Researcher: The target is a gamma-glutamylcyclotransferase from Methylococcaceae: MPLNLNRLFVYGSLKRGTDHPMHKRMLRFCSFLEPARMQGYLYQLEGYPGAVQTGDDQWIQGELYRIEQAVGLFDLLDGYEECSKAFKPPHEYTREAIEVITESGQQLRAWVYLYNFSITGRQRIASGCY

The starting binder is a nanobody: QVQLVETGGGLVQAGGSLRLSCAASGNTSGITRMGWYRQAPGKQRELVAAIFLNGFILYADSVQGRFTISRDNAKNAVYLQMNSLTPEDTAVYFCNAKAKYYDGPVYARLYWGQGTQVTVSS

In silico complex, binder last:
């Protein structure tokens, strides 16, 4: 198993302080580490955000979590993000391992749910903060 | 493309029950989840319950154990059984569906019903 695949990066409703019930549920399988950021554009979709990875000098602010129980976590989150095997492709989100930069300055890889549908006509969240 | 019609709202005394229904019509083949949101005056719309295509169910903490969402796939309908109601449950309840749709590329769309009023008197 590659190093650093025990990390999850979240940038939307799964963050602390959103009052979204999925935040509590995912904490059964992971724990908060620190703020982090990824290179990408953040889009406002249908009342929820989506991240598109890029090499540009644009940043999405989010949170990094340590994965304590990967099977339970991904069973939960792939279902919530509608990208498990029960959902026919194409999926709105795909789970990918990407490079993030932590608030403490570490460069590491983390799992993230990236947007996979068309962003034509969607508004970019220029701040990178949802 | 997807039309949602809610029924079952009304006035009920605290401690009572109501059952909301929502029927989906139109191009329903792309629906991946359905659910209920509510909005009280002066408050933001909040999730109440959702049921996903794979059977996963999510409830807001404030309704866990009192409300039950269920689905009838043959009728493209979802239901919300609301028990042990309190005045804090007073709101307009909106049915919601998320669906894929194709227009060359693939898009996600949220569809909303017009809402049904639930009023819980003390």
């Amino acid at each position: 198993m590659p190093l650093n695949l025990n990390r999850l990066f979240v940038y939307g409703s799964l963050k602390r302080g959103t009052d979204h019930p999925m935040h509590k549920r995912m904490l059964r399988f992971c724990s908060f580490l620190e703020p982090a950021r990824m290179q990408g554009y953040l889009y406002q979709l249908e009342g929820y955000p989506g991240a598109v990875q890029t090499g540009d000098d644009q940043w999405i602010q989010g949170e990094l979590y340590r994965i304590e129980q990967a099977v339970g976590l991904f069973d939960l989150l792939d279902g919530y993000e509608e990208c498990s095997k029960a959902f026919k492709p194409p999926h709105e989100y795909t789970r990918e391992a990407i490079e993030v930069i932590t608030e403490s300055g570490q460069q590491l890889r983390a799992w993230v749910y990236l947007y996979n549908f068309s962003i034509t006509g969607r508004q970019r969240i220029a701040s990178g903060c949802y | 493309q997807v039309q949602l019609v809610e029924t079952g709202g009304g006035l009920v005394q605290a401690g009572g029950s109501l059952r909301l229904s929502c029927a989906a019509s139109g191009n329903t083949s792309g629906i991946t989840r359905m659910g209920w949101y509510r909005q009280a005056p002066g408050k933001q719309r909040e999730l109440v319950a959702a049921i996903f295509l794979n059977g996963f169910i999510l409830y807001a903490d404030s309704v866990q154990g009192r409300f039950t969402i269920s689905r009838d796939n043959a009728k493209n309908a979802v239901y919300l059984q609301m028990n042990s109601l309190t005045p804090e449950d007073t709101a307009v309840y909106f049915c919601n569906a998320k669906a894929k749709y194709y227009d060359g590329p693939v898009y996600a769309r949220l569809y909303w019903g017009q809402g049904t009023q639930v009023t819980v008197s003390s």

Where do they meet?

Modeller: The nanobody's CDR2 lies against helical target residues, including Met22, Arg25 and Tyr80. CDR1 reaches target Glu82 and Phe87, while CDR3 runs along Glu82, Pro90, Glu92 and Phe117. Numbering is sequential along each chain, without an antibody scheme. All structures and binding changes here are computed predictions, not observations. Each round compares a binder substitution with the parent sequence, the best design so far.

Researcher: How does Y107L change predicted affinity?

Modeller: Predicted affinity falls. In CDR3, Tyr107 rests against target Ser118, whereas leucine only grazes Phe117. Binder Leu58 also loses target Tyr80, so the cost may be spread out.

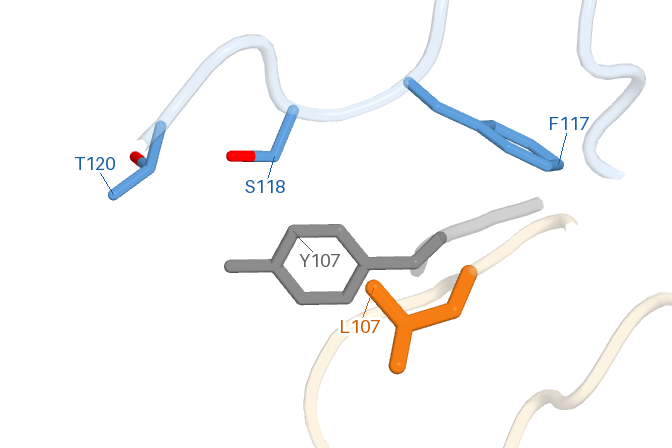
Y107L near target Phe117, Ser118 and Thr120, with the old side chain gray, the new one orange and target residues blue. The close-ups each come from a single predicted structure, whose polar contacts are dashed; a bond that most other predictions lack is treated as absent in the text.

Researcher: Does F52Y make the association less stable?

Modeller: Yes, it is predicted to be much less stable. Both rings meet target Tyr80 and Glu82 from CDR2, but binder Arg33 loses its salt bridge to Glu82, and CDR3 lets go of target Ser118. The added hydroxyl may be hard to accommodate.

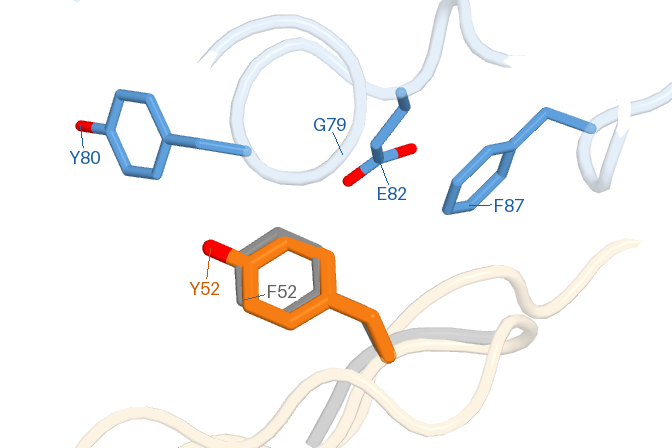
F52Y beside target Tyr80, Glu82 and Phe87.

Researcher: Does the F56L variant outperform the parent sequence?

Modeller: Yes, it is predicted to bind better, and it becomes the parent sequence. In CDR2, Phe56 touches target Met22, Arg25, Leu76 and Tyr80, while leucine keeps only Tyr80. Meanwhile binder Lys100 takes over Lys98's salt bridge to target Glu82. The lost contacts don't explain a gain, but a smaller hydrophobic group may sit more comfortably against the helices.

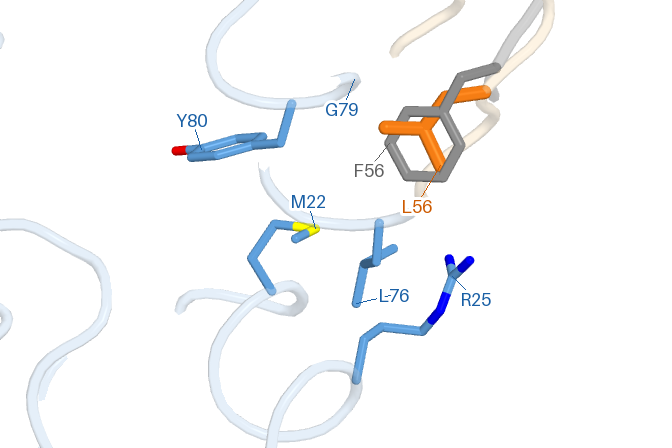
F56L among target Met22, Arg25, Leu76 and Tyr80.

Researcher: What does Y59K do to affinity?

Modeller: Predicted affinity drops. Tyrosine and lysine alike only brush target Pro21 from this CDR2 position, so the contacts leave the loss unexplained.

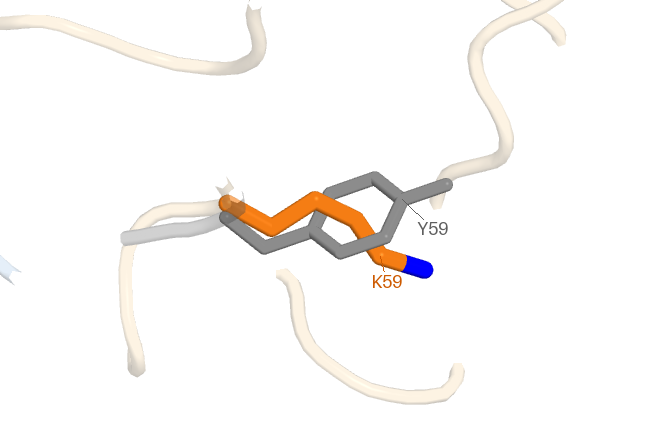
Y59K, with no target residue close enough to be drawn.

Researcher: Is the complex less stable with L53F?

Modeller: Yes, modelled stability declines. Leu53 in CDR2 nestles against target Phe87, but phenylalanine hardly reaches it. The rigid ring probably fits less well than the branched chain.

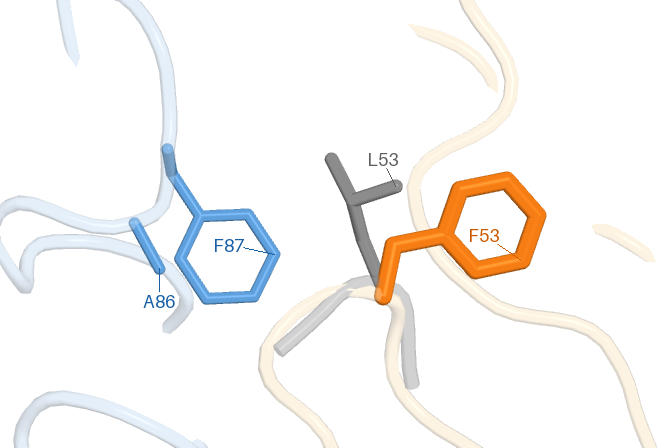
L53F next to target Ala86 and Phe87.

Researcher: Does N54R bind better than the parent sequence?

Modeller: No, it is predicted to bind far worse. Like Asn54, arginine touches target Phe87, and it adds contact with Ala86, including a hydrogen bond to its backbone. However, binder Thr32 and Leu53 both lose Phe87, suggesting that the long side chain disrupts the cluster around that ring.

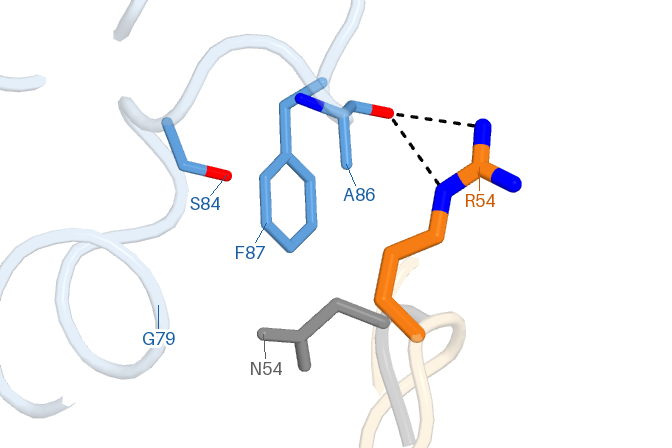
N54R near target Ser84, Ala86 and Phe87.

Researcher: How does affinity respond to L56G?

Modeller: Predicted affinity falls sharply. Leu56 leans on target Tyr80, while glycine makes no lasting contact and may loosen CDR2. Given the phenylalanine result, this position seems to favor a medium-sized hydrophobic side chain.

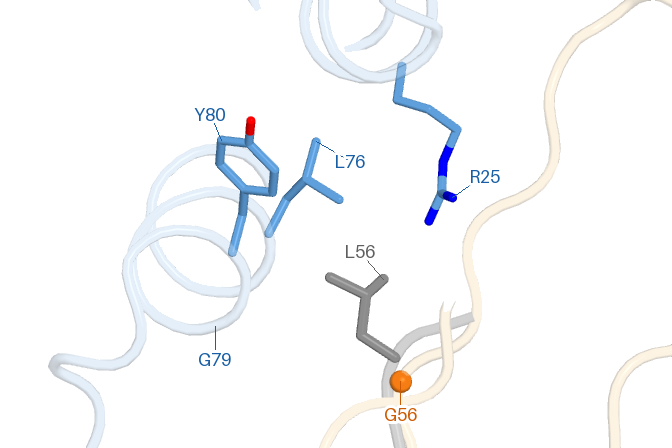
L56G facing target Arg25, Leu76 and Tyr80.

Researcher: Does L110Y destabilize the association?

Modeller: Yes, the association is predicted to weaken. Leu110 in CDR3 lies against target Glu46 and Tyr48. Tyrosine keeps Tyr48, but trades the Glu46 packing for a hydrogen bond from its own backbone. Binder Lys98 also loses Tyr48, so the ring may crowd this corner.

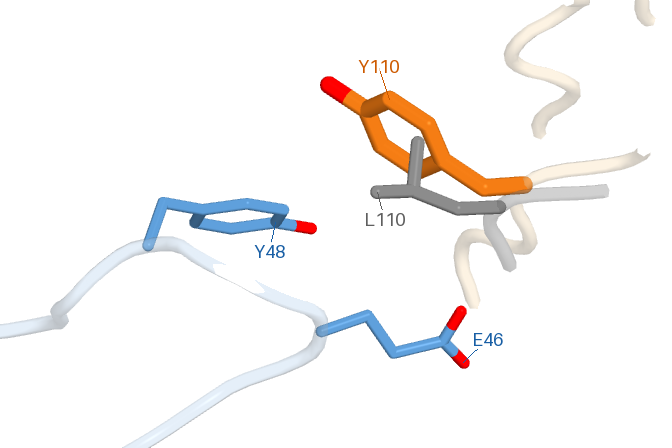
L110Y beside target Glu46 and Tyr48.

Researcher: Does V106T beat the parent sequence?

Modeller: No, they are predicted to perform alike, so valine stays. Val106 in CDR3 touches target Pro90 and Phe117, and threonine retains only Phe117. Its similar branched shape may be enough despite the hydroxyl.

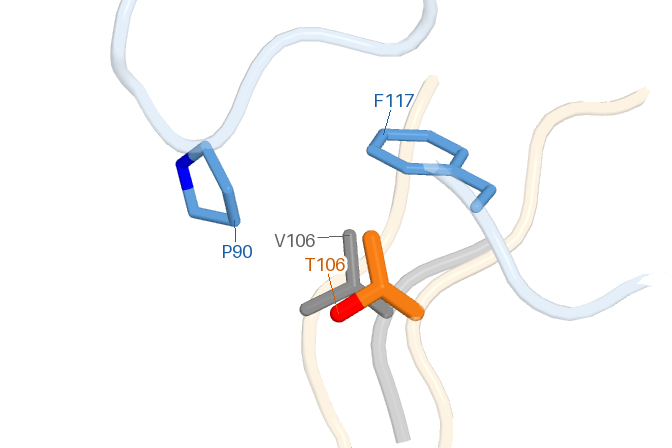
V106T with target Pro90 and Phe117.

Researcher: What happens to affinity with R109T?

Modeller: Predicted affinity decreases. Either residue at this CDR3 position only skims target Glu46. Losing a positive charge near that acid could matter, but the contacts show no cause.

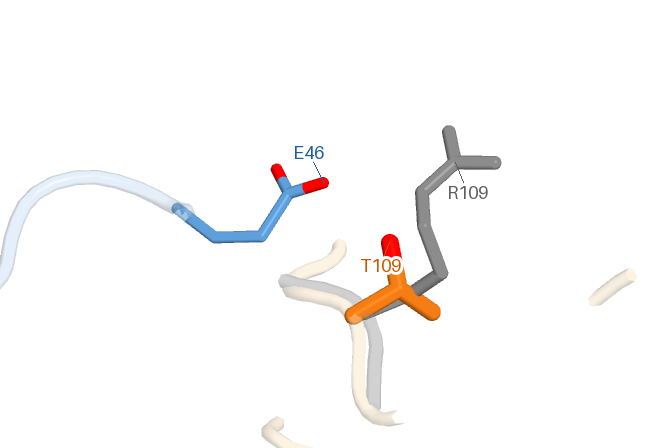
R109T near target Glu46.

Researcher: Does L58Q make the complex less stable?

Modeller: Yes, it is predicted to be far less stable, and the variant's pose is too uncertain to describe. Leu58 in CDR2 sits against target Met22 and Tyr80, a hydrophobic patch that probably suits a polar amide poorly.

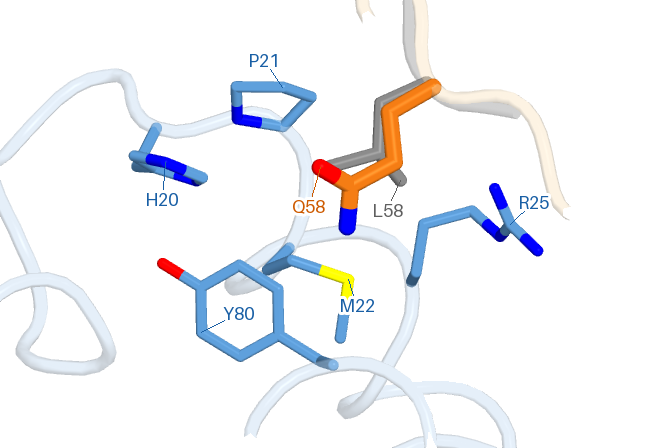
L58Q laid onto the parent sequence's pose, near target Pro21, Met22, Arg25 and Tyr80.

Researcher: Does A108V outperform the parent sequence?

Modeller: No, predicted binding is about equal, and alanine stays. Ala108 in CDR3 lightly touches target residues including Glu92 and Phe117. Valine meets those two more fully, so there seems to be room, but little reward for filling it.

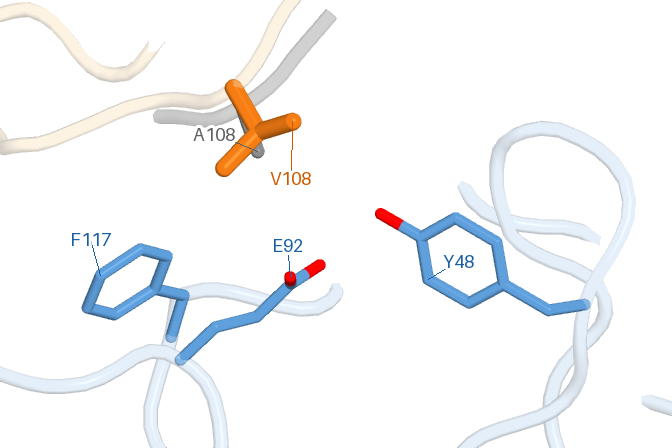
A108V near target Tyr48, Glu92 and Phe117.

Researcher: What is the effect of L58D on affinity?

Modeller: Predicted affinity falls steeply. Aspartate keeps target Met22, reaches Pro21 and forms a salt bridge with Arg25, but gives up leucine's contact with Tyr80. Together with glutamine, this suggests that the position needs hydrophobic packing, which an ion pair does not replace.

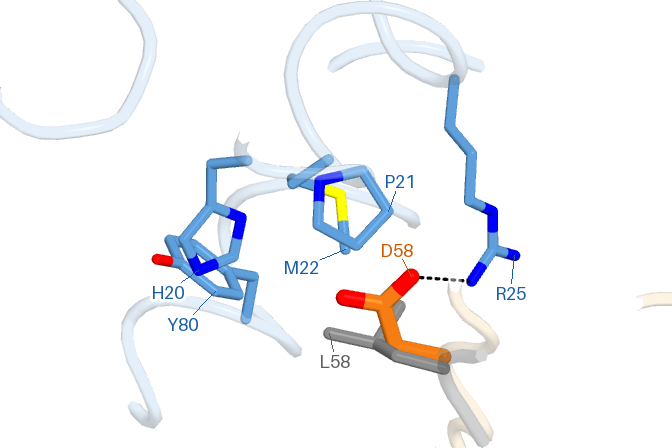
L58D among target Pro21, Met22, Arg25 and Tyr80.

Researcher: Is the association less stable with V106P?

Modeller: No, it is predicted to become more stable, and this variant is the new parent sequence. Proline touches target Pro90 and Phe117 just as valine does. The contacts don't explain the gain, though proline's restricted backbone may hold CDR3 in its bound shape.

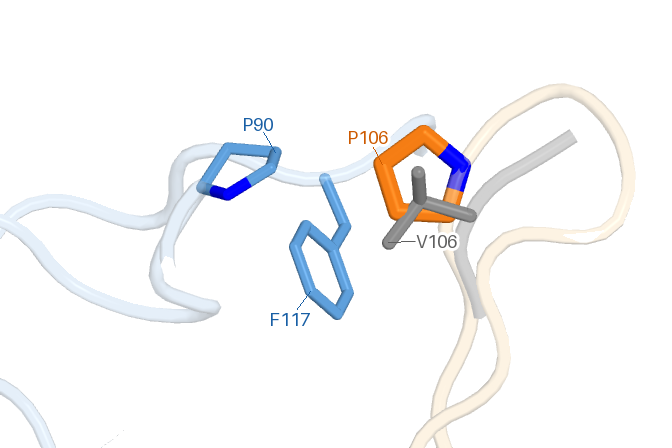
V106P against target Pro90 and Phe117.

Researcher: Does K100V bind better than that parent sequence?

Modeller: Yes, it is predicted to outperform it, and is carried forward. Lys100 in CDR3 lies along target Glu82 and Glu92, forming a salt bridge with Glu82. Valine instead meets target Phe117, and binder Lys98 regains the Glu82 bridge. With Lys98 serving the acid, a hydrophobic contact may be the better use of position 100.

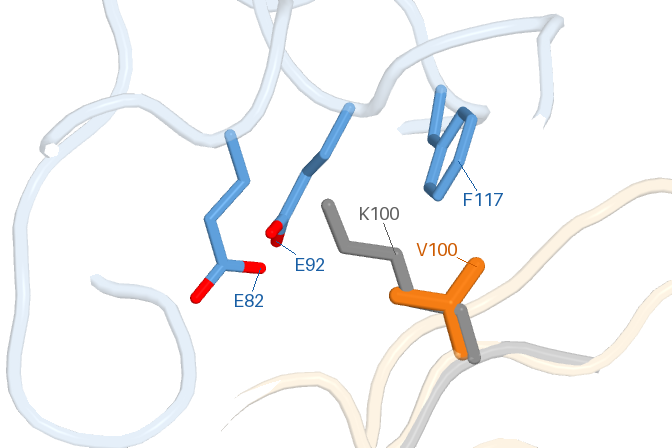
K100V near target Glu82, Glu92 and Phe117.

Researcher: How does R33H affect affinity?

Modeller: Predicted affinity holds steady, and arginine stays. In CDR1, Arg33's salt bridge to target Glu82 becomes a hydrogen bond from histidine, so a polar partner appears sufficient.

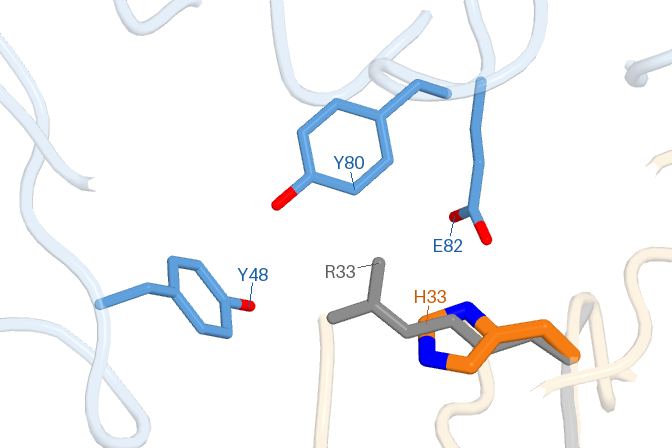
R33H near target Tyr48, Tyr80 and Glu82.

Researcher: Does Y102T weaken the association?

Modeller: No, predicted stability is about the same, so tyrosine stays. Tyr102 in CDR3 covers target Lys88, Pro89 and Pro90, hydrogen bonding to the backbone of Lys88 and Pro90. Threonine keeps only the Pro90 packing, while binder Leu110 gains target Tyr48. The ring's wider contacts apparently add little overall.

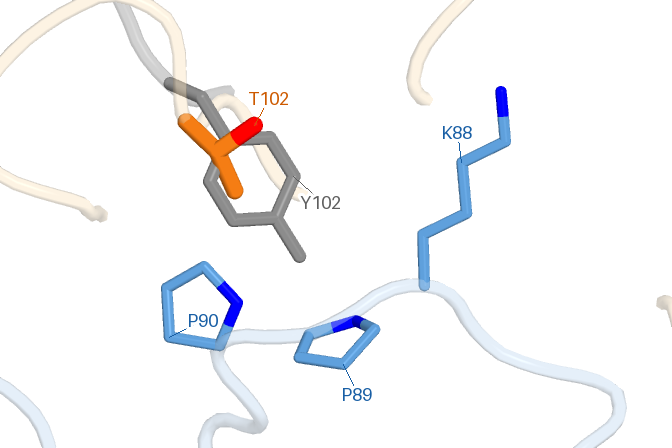
Y102T along target Lys88, Pro89 and Pro90.

Researcher: Which design is best overall?

Modeller: The one carrying F56L+K100V+V106P. It is predicted to bind far better than the start, with a confidently modelled interface. Its sequence is: QVQLVETGGGLVQAGGSLRLSCAASGNTSGITRMGWYRQAPGKQRELVAAIFLNGLILYADSVQGRFTISRDNAKNAVYLQMNSLTPEDTAVYFCNAKAVYYDGPPYARLYWGQGTQVTVSS

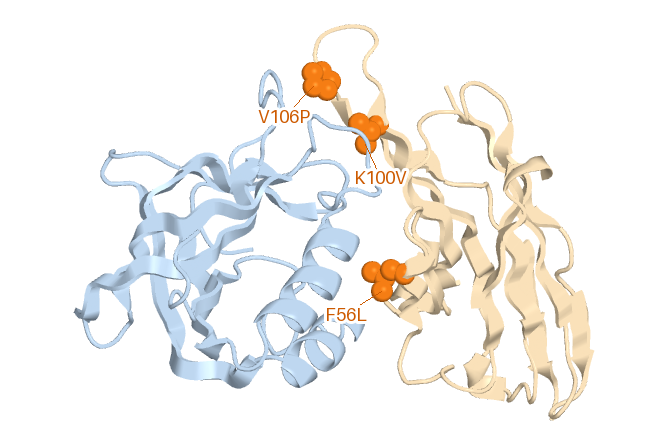
The whole final complex, with the target pale blue, the binder pale orange and side chains that differ from the start as orange spheres.

Researcher: What does this target want from a binder?

Modeller: The predictions favor hydrophobic CDR2 side chains of the right size: Phe52, Leu56 and Leu58 around target Tyr80, with Leu58 also meeting Met22. Target Phe87 suits the cluster of binder Thr32, Leu53 and Asn54. Target Glu82 takes polar or positive partners, here binder Arg33 and Lys98. In CDR3, the predictions favor compact Val100 and Pro106 against target Phe117, and Leu110 by target Glu46. Binder positions 33, 102 and 108 tolerate the alternatives tried.

They disfavor polar residues at binder position 58, glycine at 56, tyrosine at 52 and arginine at 54 most strongly, followed by aromatic rings at 53, 56 and 110. They also favor keeping binder Tyr59, Tyr107 and Arg109, despite their modest contacts.